# Mutating a minibinder against a putative quinol monooxygenase

The starting design is an 86-residue minibinder that rests its first and third helices against its target, a putative quinol monooxygenase from Clostridiaceae.

Target sequence: MLTVVAKAIVKEEKIEEFKKYADEIIKETRKEEGNISYNLYEDSKNSNILTFIEFWRSEEDLQKHFNSKHFKEILPKMGELQKSETEINIYKEIR

Starting binder: MKLSEKERIERGKRAVDLLSKKHEELKDRPEEFKNNPEALEEAKEEAKELVKKQIMKGISEEEAEKLFRNVFYIYDKIFTFFFQSQ

Computed backbone of the complex, before any changes:
């Protein structure tokens, strides 16, 4: 099982637009058989810091996600709304 | 040259599609990159240069870097995660 943490620092005036695109990718991603969960979180003190925390069954399932239409189409739209690169880290659950 | 938001998004979609296709090509040939981290880095740079050549026409390298920084960063992470030798 893999955990993906993808943190985005969003332009303050673009937060609602970012959430709209997030709703789209969340909807499609949750339909993927290998997706265990896929949620967006807001930093408790900085509303423009938005983080996806995702659980995937396998590396193969995560690879299918990265090649999906919804990932490829929505990624650049979200990137336009961010101040910097998406900080993405991938973890294996060990406890 | 400045691009409209619509044009930037369209070029971003094309860049993601090219990088995705490169990812699939590398996935079909894993033995070429096993125990050869230099070959992986070369393949990653080839993918970036392809995006620059085909999609970044008519904009400065500085503007292209800002426009595609997120996409390049994410796909660098994806390539490293799936093709890093043990």
């Amino acid at each position: 099982m893999l955990t993906v943490v993808a943190k985005a620092i969003v332009k303050e005036e673009k937060i609602e637009e970012f959430k709209k695109y997030a709703d789209e990718i969340i909807k499609e991603t949750r339909k993927e058989e290998g997706n265990i969960s896929y949620n967006l979180y807001e930093d408790s003190k900085n509303s423009n810091i938005l983080t996806f925390i995702e659980f995937w069954r396998s590396e193969e399932d995560l690879q299918k996600h990265f090649n999906s239409k919804h990932f490829k189409e929505i990624l650049p739209k979200m990137g336009e709304l961010q101040k910097s690169e998406t900080e993405i880290n991938i973890y294996k659950e060990i406890r | 040259m400045k691009l409209s938001e619509k044009e930037r998004i369209e070029r971003g979609k094309r860049a993601v599609d090219l990088l995705s296709k490169k990812h699939e090509e590398l996935k079909d040939r894993p033995e070429e990159f096993k125990n050869n981290p230099e070959a992986l880095e070369e393949a990653k740079e080839e993918a970036k240069e392809l995006v620059k050549k085909q999609i970044m026409k008519g904009i400065s390298e500085e503007e292209a870097e800002k426009l595609f920084r997120n996409v390049f960063y994410i796909y660098d992470k994806i390539f490293t995660f799936f093709f890093q030798s043990q």

All structures and binding outcomes here are computed, not measured.

Binder helix 1 follows a helical stretch of the target from Q63 to E80. Helix 3 lies along target strand residues E85 to I90 and sets I78, F81 and F82 against a largely hydrophobic patch that includes target L2, L62, F66 and F71. Each round mutates the running best binder and is compared with it.

## Round 1: I59->V

Q: Is the I59->V variant predicted to bind less or more avidly than the starting design?

A: About equally avidly, so the start remains the running best. Position 59 lies in a binder loop, where neither isoleucine nor the smaller valine keeps a lasting contact with the target.

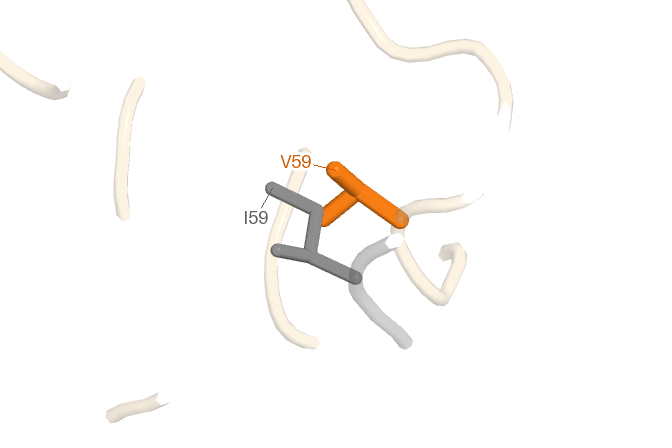
I59->V is shown with the old side chain gray and the new one orange; target residues, blue in other close-ups, are too distant to appear. Dashes in these pictures mark polar contacts in a single prediction; only those that persist from model to model count as bonds in the text.

## Round 2: G12->L

Q: Is G12->L bad news for predicted binding?

A: No, it is very good news, and the variant becomes the running best. Glycine in helix 1 only grazes target P76, whereas leucine packs against both P76 and E80. Leucine probably fills a gap, and it also favors a helix more than glycine does. Elsewhere, binder E24 gains a hydrogen bond to target Q63, while binder R8 and I78 lose some packing.

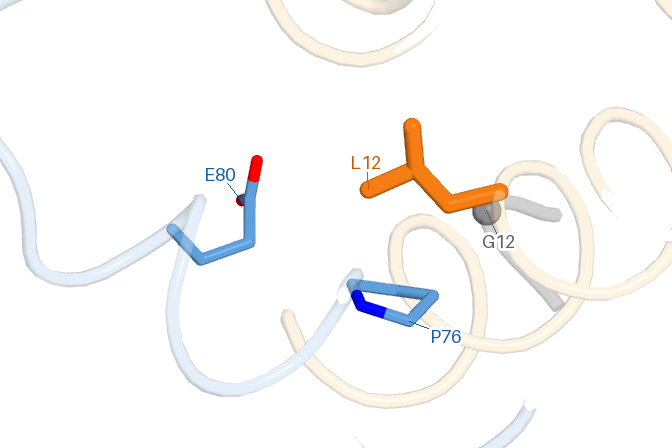
G12->L is shown with target P76 and E80.

## Round 3: L12->R

Q: Would the L12->R variant be preferred over the running best for engaging the target?

A: No; the two are predicted to bind about equally, and leucine stays. Arginine keeps the packing against target P76 and E80 and adds a salt bridge to E80, while binder D17 loses its bridge to target K72. Filling this space seems to matter more than charge.

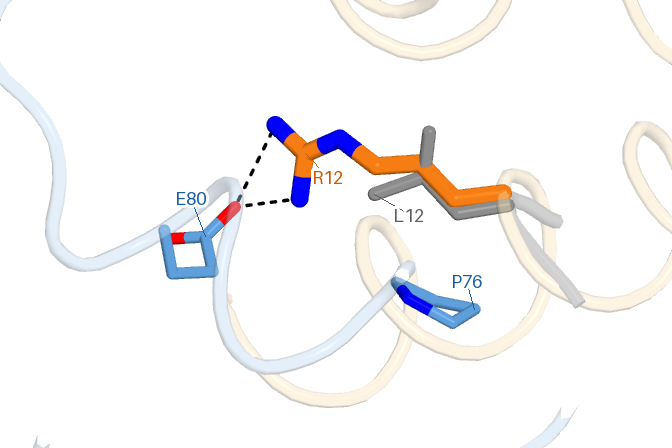
L12->R appears beside target P76 and E80.

## Round 4: K13->R + I55->L + I74->T

Q: Is K13->R + I55->L + I74->T expected to bind less or more avidly than the running best?

A: More avidly, and all three mutations are carried forward. Lysine 13 lies against target E73; arginine, with its broad charged tip, forms a salt bridge there and also reaches target K72. In helix 3, threonine 74 keeps the contact with target L75 and trades T86 for I88, while binder I78 regains target F71. Position 55, in helix 2, has no stable contact either way. The gain cannot be assigned to any one mutation.

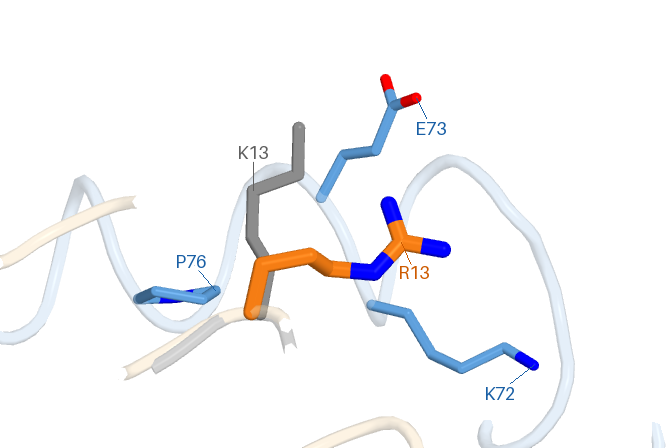
K13->R is shown with target K72, E73 and P76.

## Round 5: L67->Y + I78->T

Q: Is L67->Y + I78->T bad news for modelled binding?

A: Yes, very bad news, and the pair is dropped. Binder I78 packs against target F66 and F71, but threonine reaches only F66. A smaller, polar side chain plausibly suits these aromatic rings poorly. Position 67 just brushes target E80 before and after, though the tyrosine may also contribute.

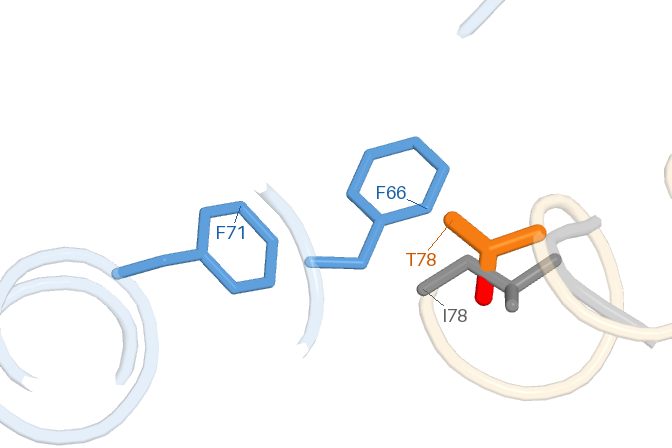
I78->T appears with target F66 and F71.

## Round 6: V16->Q + N70->S + T74->I

Q: Would V16->Q + N70->S + T74->I be preferred over the running best?

A: No, the running best is predicted to bind far better. The variant cannot be placed reliably, so its contacts are unknown. Beforehand, binder V16 rests on target K72 and P76, binder N70 hydrogen-bonds to target T86, and binder T74 meets target L75 and I88. Glutamine may fit the valine's site poorly, and serine may be too short for those hydrogen bonds.

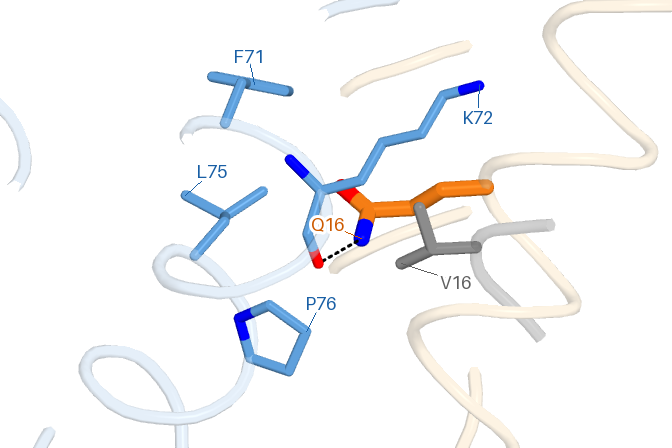
V16->Q is shown with target F71, K72, L75 and P76.

## Round 7: I78->L + F81->H + F82->H

Q: Is I78->L + F81->H + F82->H computed to bind less or more avidly?

A: Far less avidly, and the running best stands. The three original helix 3 residues cover target L2, F66, F71 and I90, along with E59 and Q63. Histidine is smaller and more polar than phenylalanine, and leucine branches differently from isoleucine, so this hydrophobic cover probably suffers. No trustworthy pose is available to confirm that.

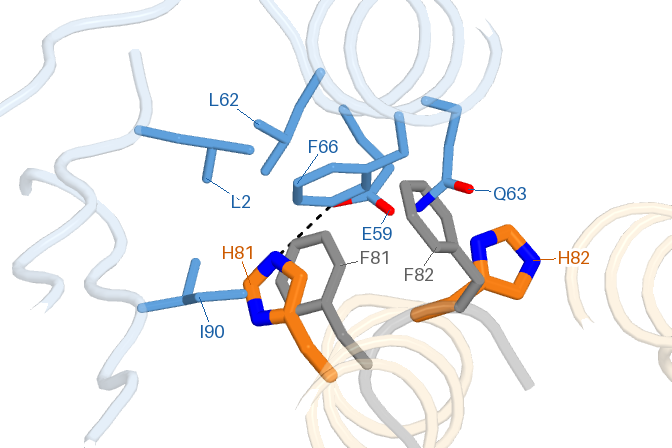
F81->H + F82->H appears with target L2, E59, L62, Q63, F66 and I90.

## Round 8: I59->V

Q: Is I59->V, made on the current running best, bad news for predicted binding?

A: No, neither good nor bad, and it is not kept. As in round 1, neither side chain at this loop position steadily engages the target.

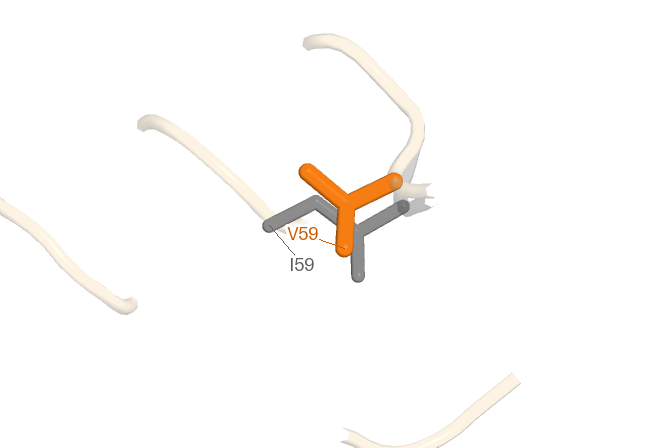
I59->V is shown with no target residue near enough to draw.

## Round 9: R8->K + R13->K + T74->I

Q: Would R8->K + R13->K + T74->I be preferred for engaging the target?

A: No, the running best is expected to bind far better. The salt bridges from binder R8 to target E80 and from binder R13 to target E73 both disappear, and lysine 13 sits near the like charge of target K77. Isoleucine 74 touches target T86 instead of I88, and binder I78 loses target F71. Lysine apparently cannot reproduce arginine's contacts here, although the three effects are not separated.

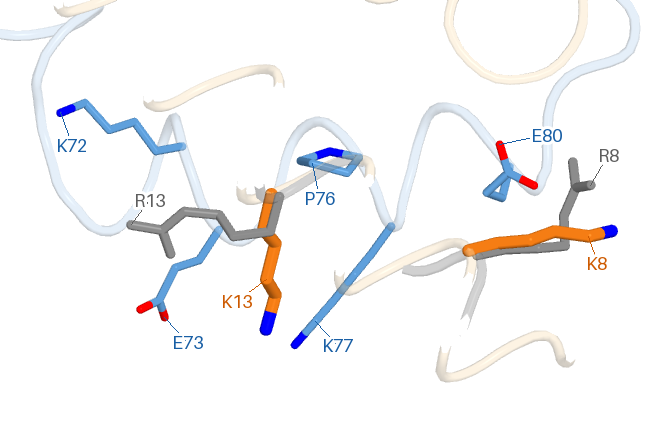
R8->K + R13->K is shown with target K72, E73, P76, K77 and E80.

## Round 10: H23->I + L67->N + I78->V

Q: Is H23->I + L67->N + I78->V predicted to bind less or more avidly?

A: Far less avidly, so it is set aside. Its position on the target is uncertain, leaving only the old contacts as clues. Isoleucine cannot make the side-chain hydrogen bond that binder H23 offers target Q63, and valine 78 has less bulk for target F66 and F71. Asparagine 67, at the edge of the interface, could weaken helix 3.

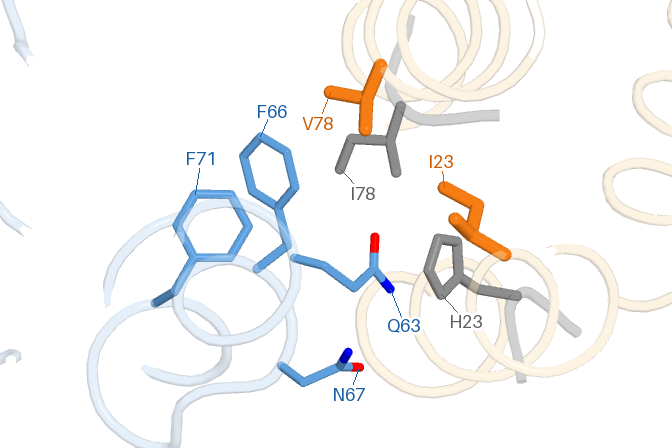
H23->I + I78->V appears with target Q63, F66, N67 and F71.

## Round 11: R8->Y + R13->K + D17->F

Q: Is R8->Y + R13->K + D17->F bad news for computed binding?

A: Yes, the loss is large, and nothing is kept. No dependable pose emerges, but tyrosine lacks the charge for the bridge to target E80, and lysine may again miss the bridge to target E73. Binder D17 only skims target K72, so its part is unclear.

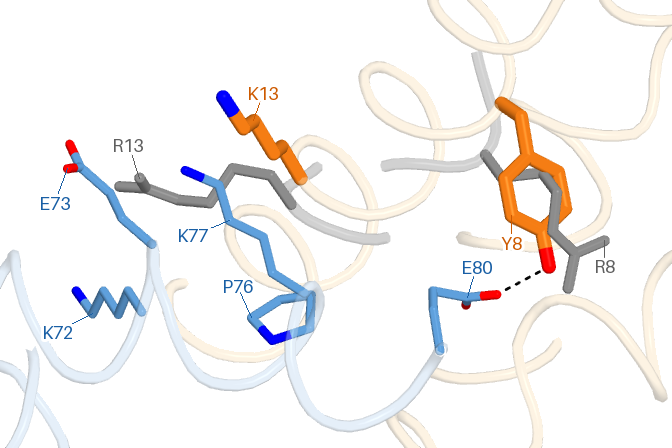
R8->Y + R13->K is shown with target K72, E73, P76, K77 and E80.

## Round 12: E24->G + Y73->F + F82->Q

Q: Would E24->G + Y73->F + F82->Q be preferred over the running best?

A: No, the running best is modelled to bind far better, and the variant's placement is unresolved. Glycine removes the side chain that hydrogen-bonds to target N67 and may loosen helix 1. Binder Y73, lying along target E85 to E87, loses its hydroxyl, and position 82 loses the ring that meets target F66. Any of these could matter.

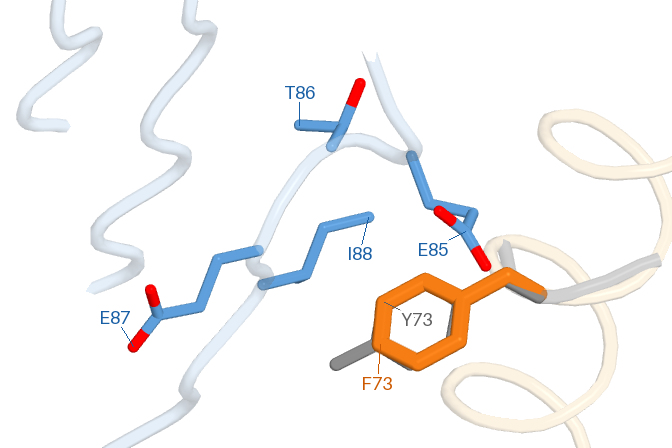
Y73->F appears with target E85, T86, E87 and I88.

## Round 13: L12->G + R13->K + F68->L

Q: Is L12->G + R13->K + F68->L expected to bind less or more avidly?

A: Less avidly, so the running best stays. Glycine gives up the packing against target P76 and E80, reversing round 2. Lysine 13 loses the contacts with target K72 and E73 and lies near positive target K77. Both changes plausibly hurt, while binder position 68 has no persistent target contact in either form.

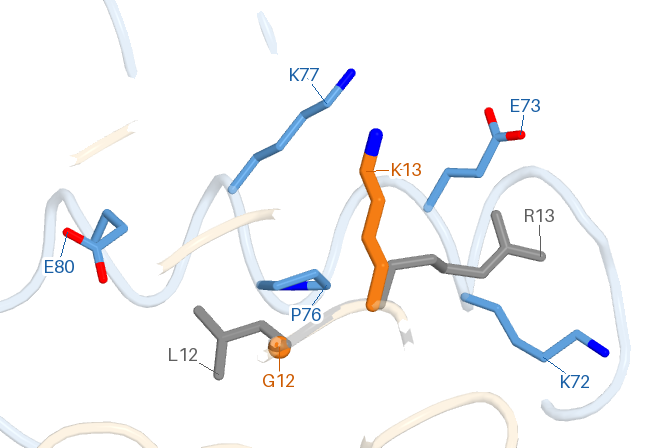
L12->G + R13->K is shown with target K72, E73, P76, K77 and E80.

## Round 14: R8->Y + R13->D + D17->W

Q: Is R8->Y + R13->D + D17->W bad news for predicted binding?

A: Yes, very bad news, and the variant is discarded. It removes both arginines that pair with target E80 and E73, and aspartate may repel the latter. Tryptophan adds bulk where binder D17 hardly reaches target K72. Without a reliable pose, these explanations remain tentative.

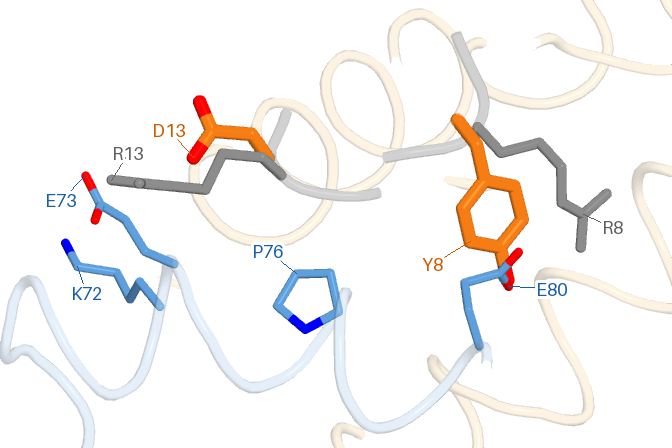
R8->Y + R13->D, laid onto the earlier design's pose, is shown with target K72, E73, P76 and E80.

## Round 15: E5->K + K27->L

Q: Would E5->K + K27->L be preferred for engaging the target?

A: Yes, it is predicted to bind better and becomes the running best. Binder E5 sits close to the like charge of target E17, and lysine turns that pairing into a salt bridge. Farther along helix 1, leucine 27 largely withdraws from target Q63, and binder H23 and E24 lose their hydrogen bonds to target Q63 and N67. Binder S85 gains one to target E59. The charge reversal is a likely contributor, but it is not tested alone.

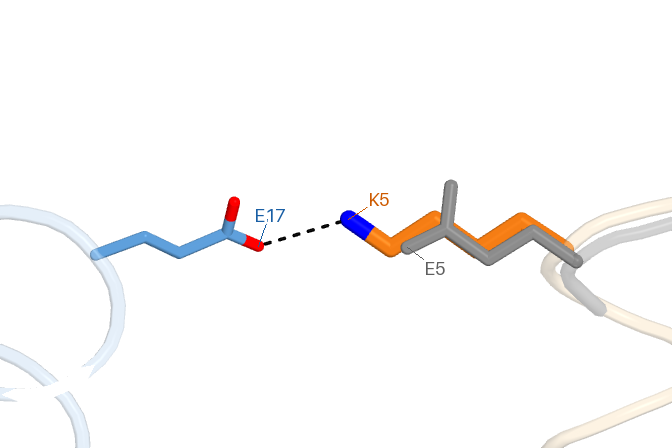
E5->K appears with target E17.

## Round 16: R8->H + R13->D + F81->Y

Q: Is R8->H + R13->D + F81->Y computed to bind less or more avidly?

A: Far less avidly, and it is not kept. Histidine 8 still meets target E80, but a hydrogen bond replaces the salt bridge. Aspartate 13 loses arginine's packing against target K72 and E73. Tyrosine 81 hydrogen-bonds to target E59 but leaves target L2, and binder K5 loses its bridge to target E17. The new hydrogen bonds seem insufficient to repay these losses.

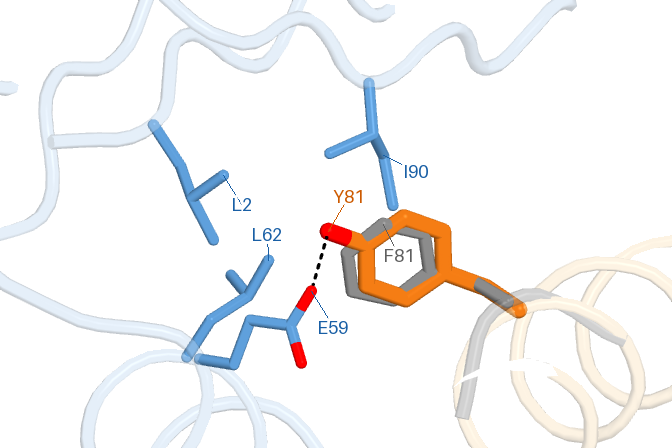
F81->Y is shown with target L2, E59, L62 and I90.

## Round 17: R13->E + D17->F

Q: Is R13->E + D17->F bad news for modelled binding?

A: Yes, by a wide margin, so the running best holds. Where arginine lies against target K72 and E73, glutamate only grazes E73, P76 and K77, perhaps repelled by E73. Phenylalanine 17 finds no steady partner. Binder S85 also loses its hydrogen bond to target E59, although binder E24 regains one to target N67.

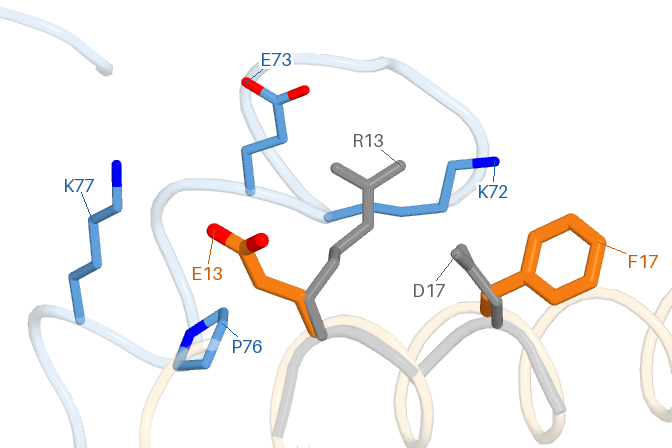
R13->E + D17->F appears with target K72, E73, P76 and K77.

## The overall best design

The round 15 design is the overall best and is predicted to bind far better than the start, with a confidently modelled interface. It carries E5->K + G12->L + K13->R + K27->L + I55->L + I74->T.

Final binder: MKLSKKERIERLRRAVDLLSKKHEELLDRPEEFKNNPEALEEAKEEAKELVKKQLMKGISEEEAEKLFRNVFYTYDKIFTFFFQSQ

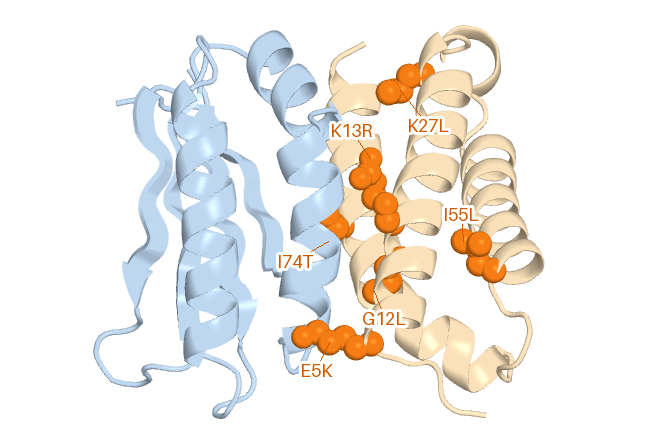
The final complex shows the target in pale blue and the binder in pale orange, with side chains that differ from the start as orange spheres.

## What this target wants from a binder

On binder helix 1, the predictions favor a substantial side chain at position 12 against target P76 and E80. Leucine and arginine serve about equally, and this is the only gain traced to a single mutation. They also favor positive residues facing the target's glutamates: binder K5 toward E17, R8 toward E80 and R13 toward E73.

On helix 3, the favored design keeps hydrophobic I78, F81 and F82 over the target's nonpolar patch. Binder N70 hydrogen-bonds to the target strand, with aromatic Y73 and small T74 packing alongside.

The predictions disfavor glycine at 12, acidic residues at 13, replacing R8 or R13 even with lysine, and smaller or more polar residues at 78, 81 and 82. Most of these warnings come from combined mutations, so they apply less certainly to each position alone.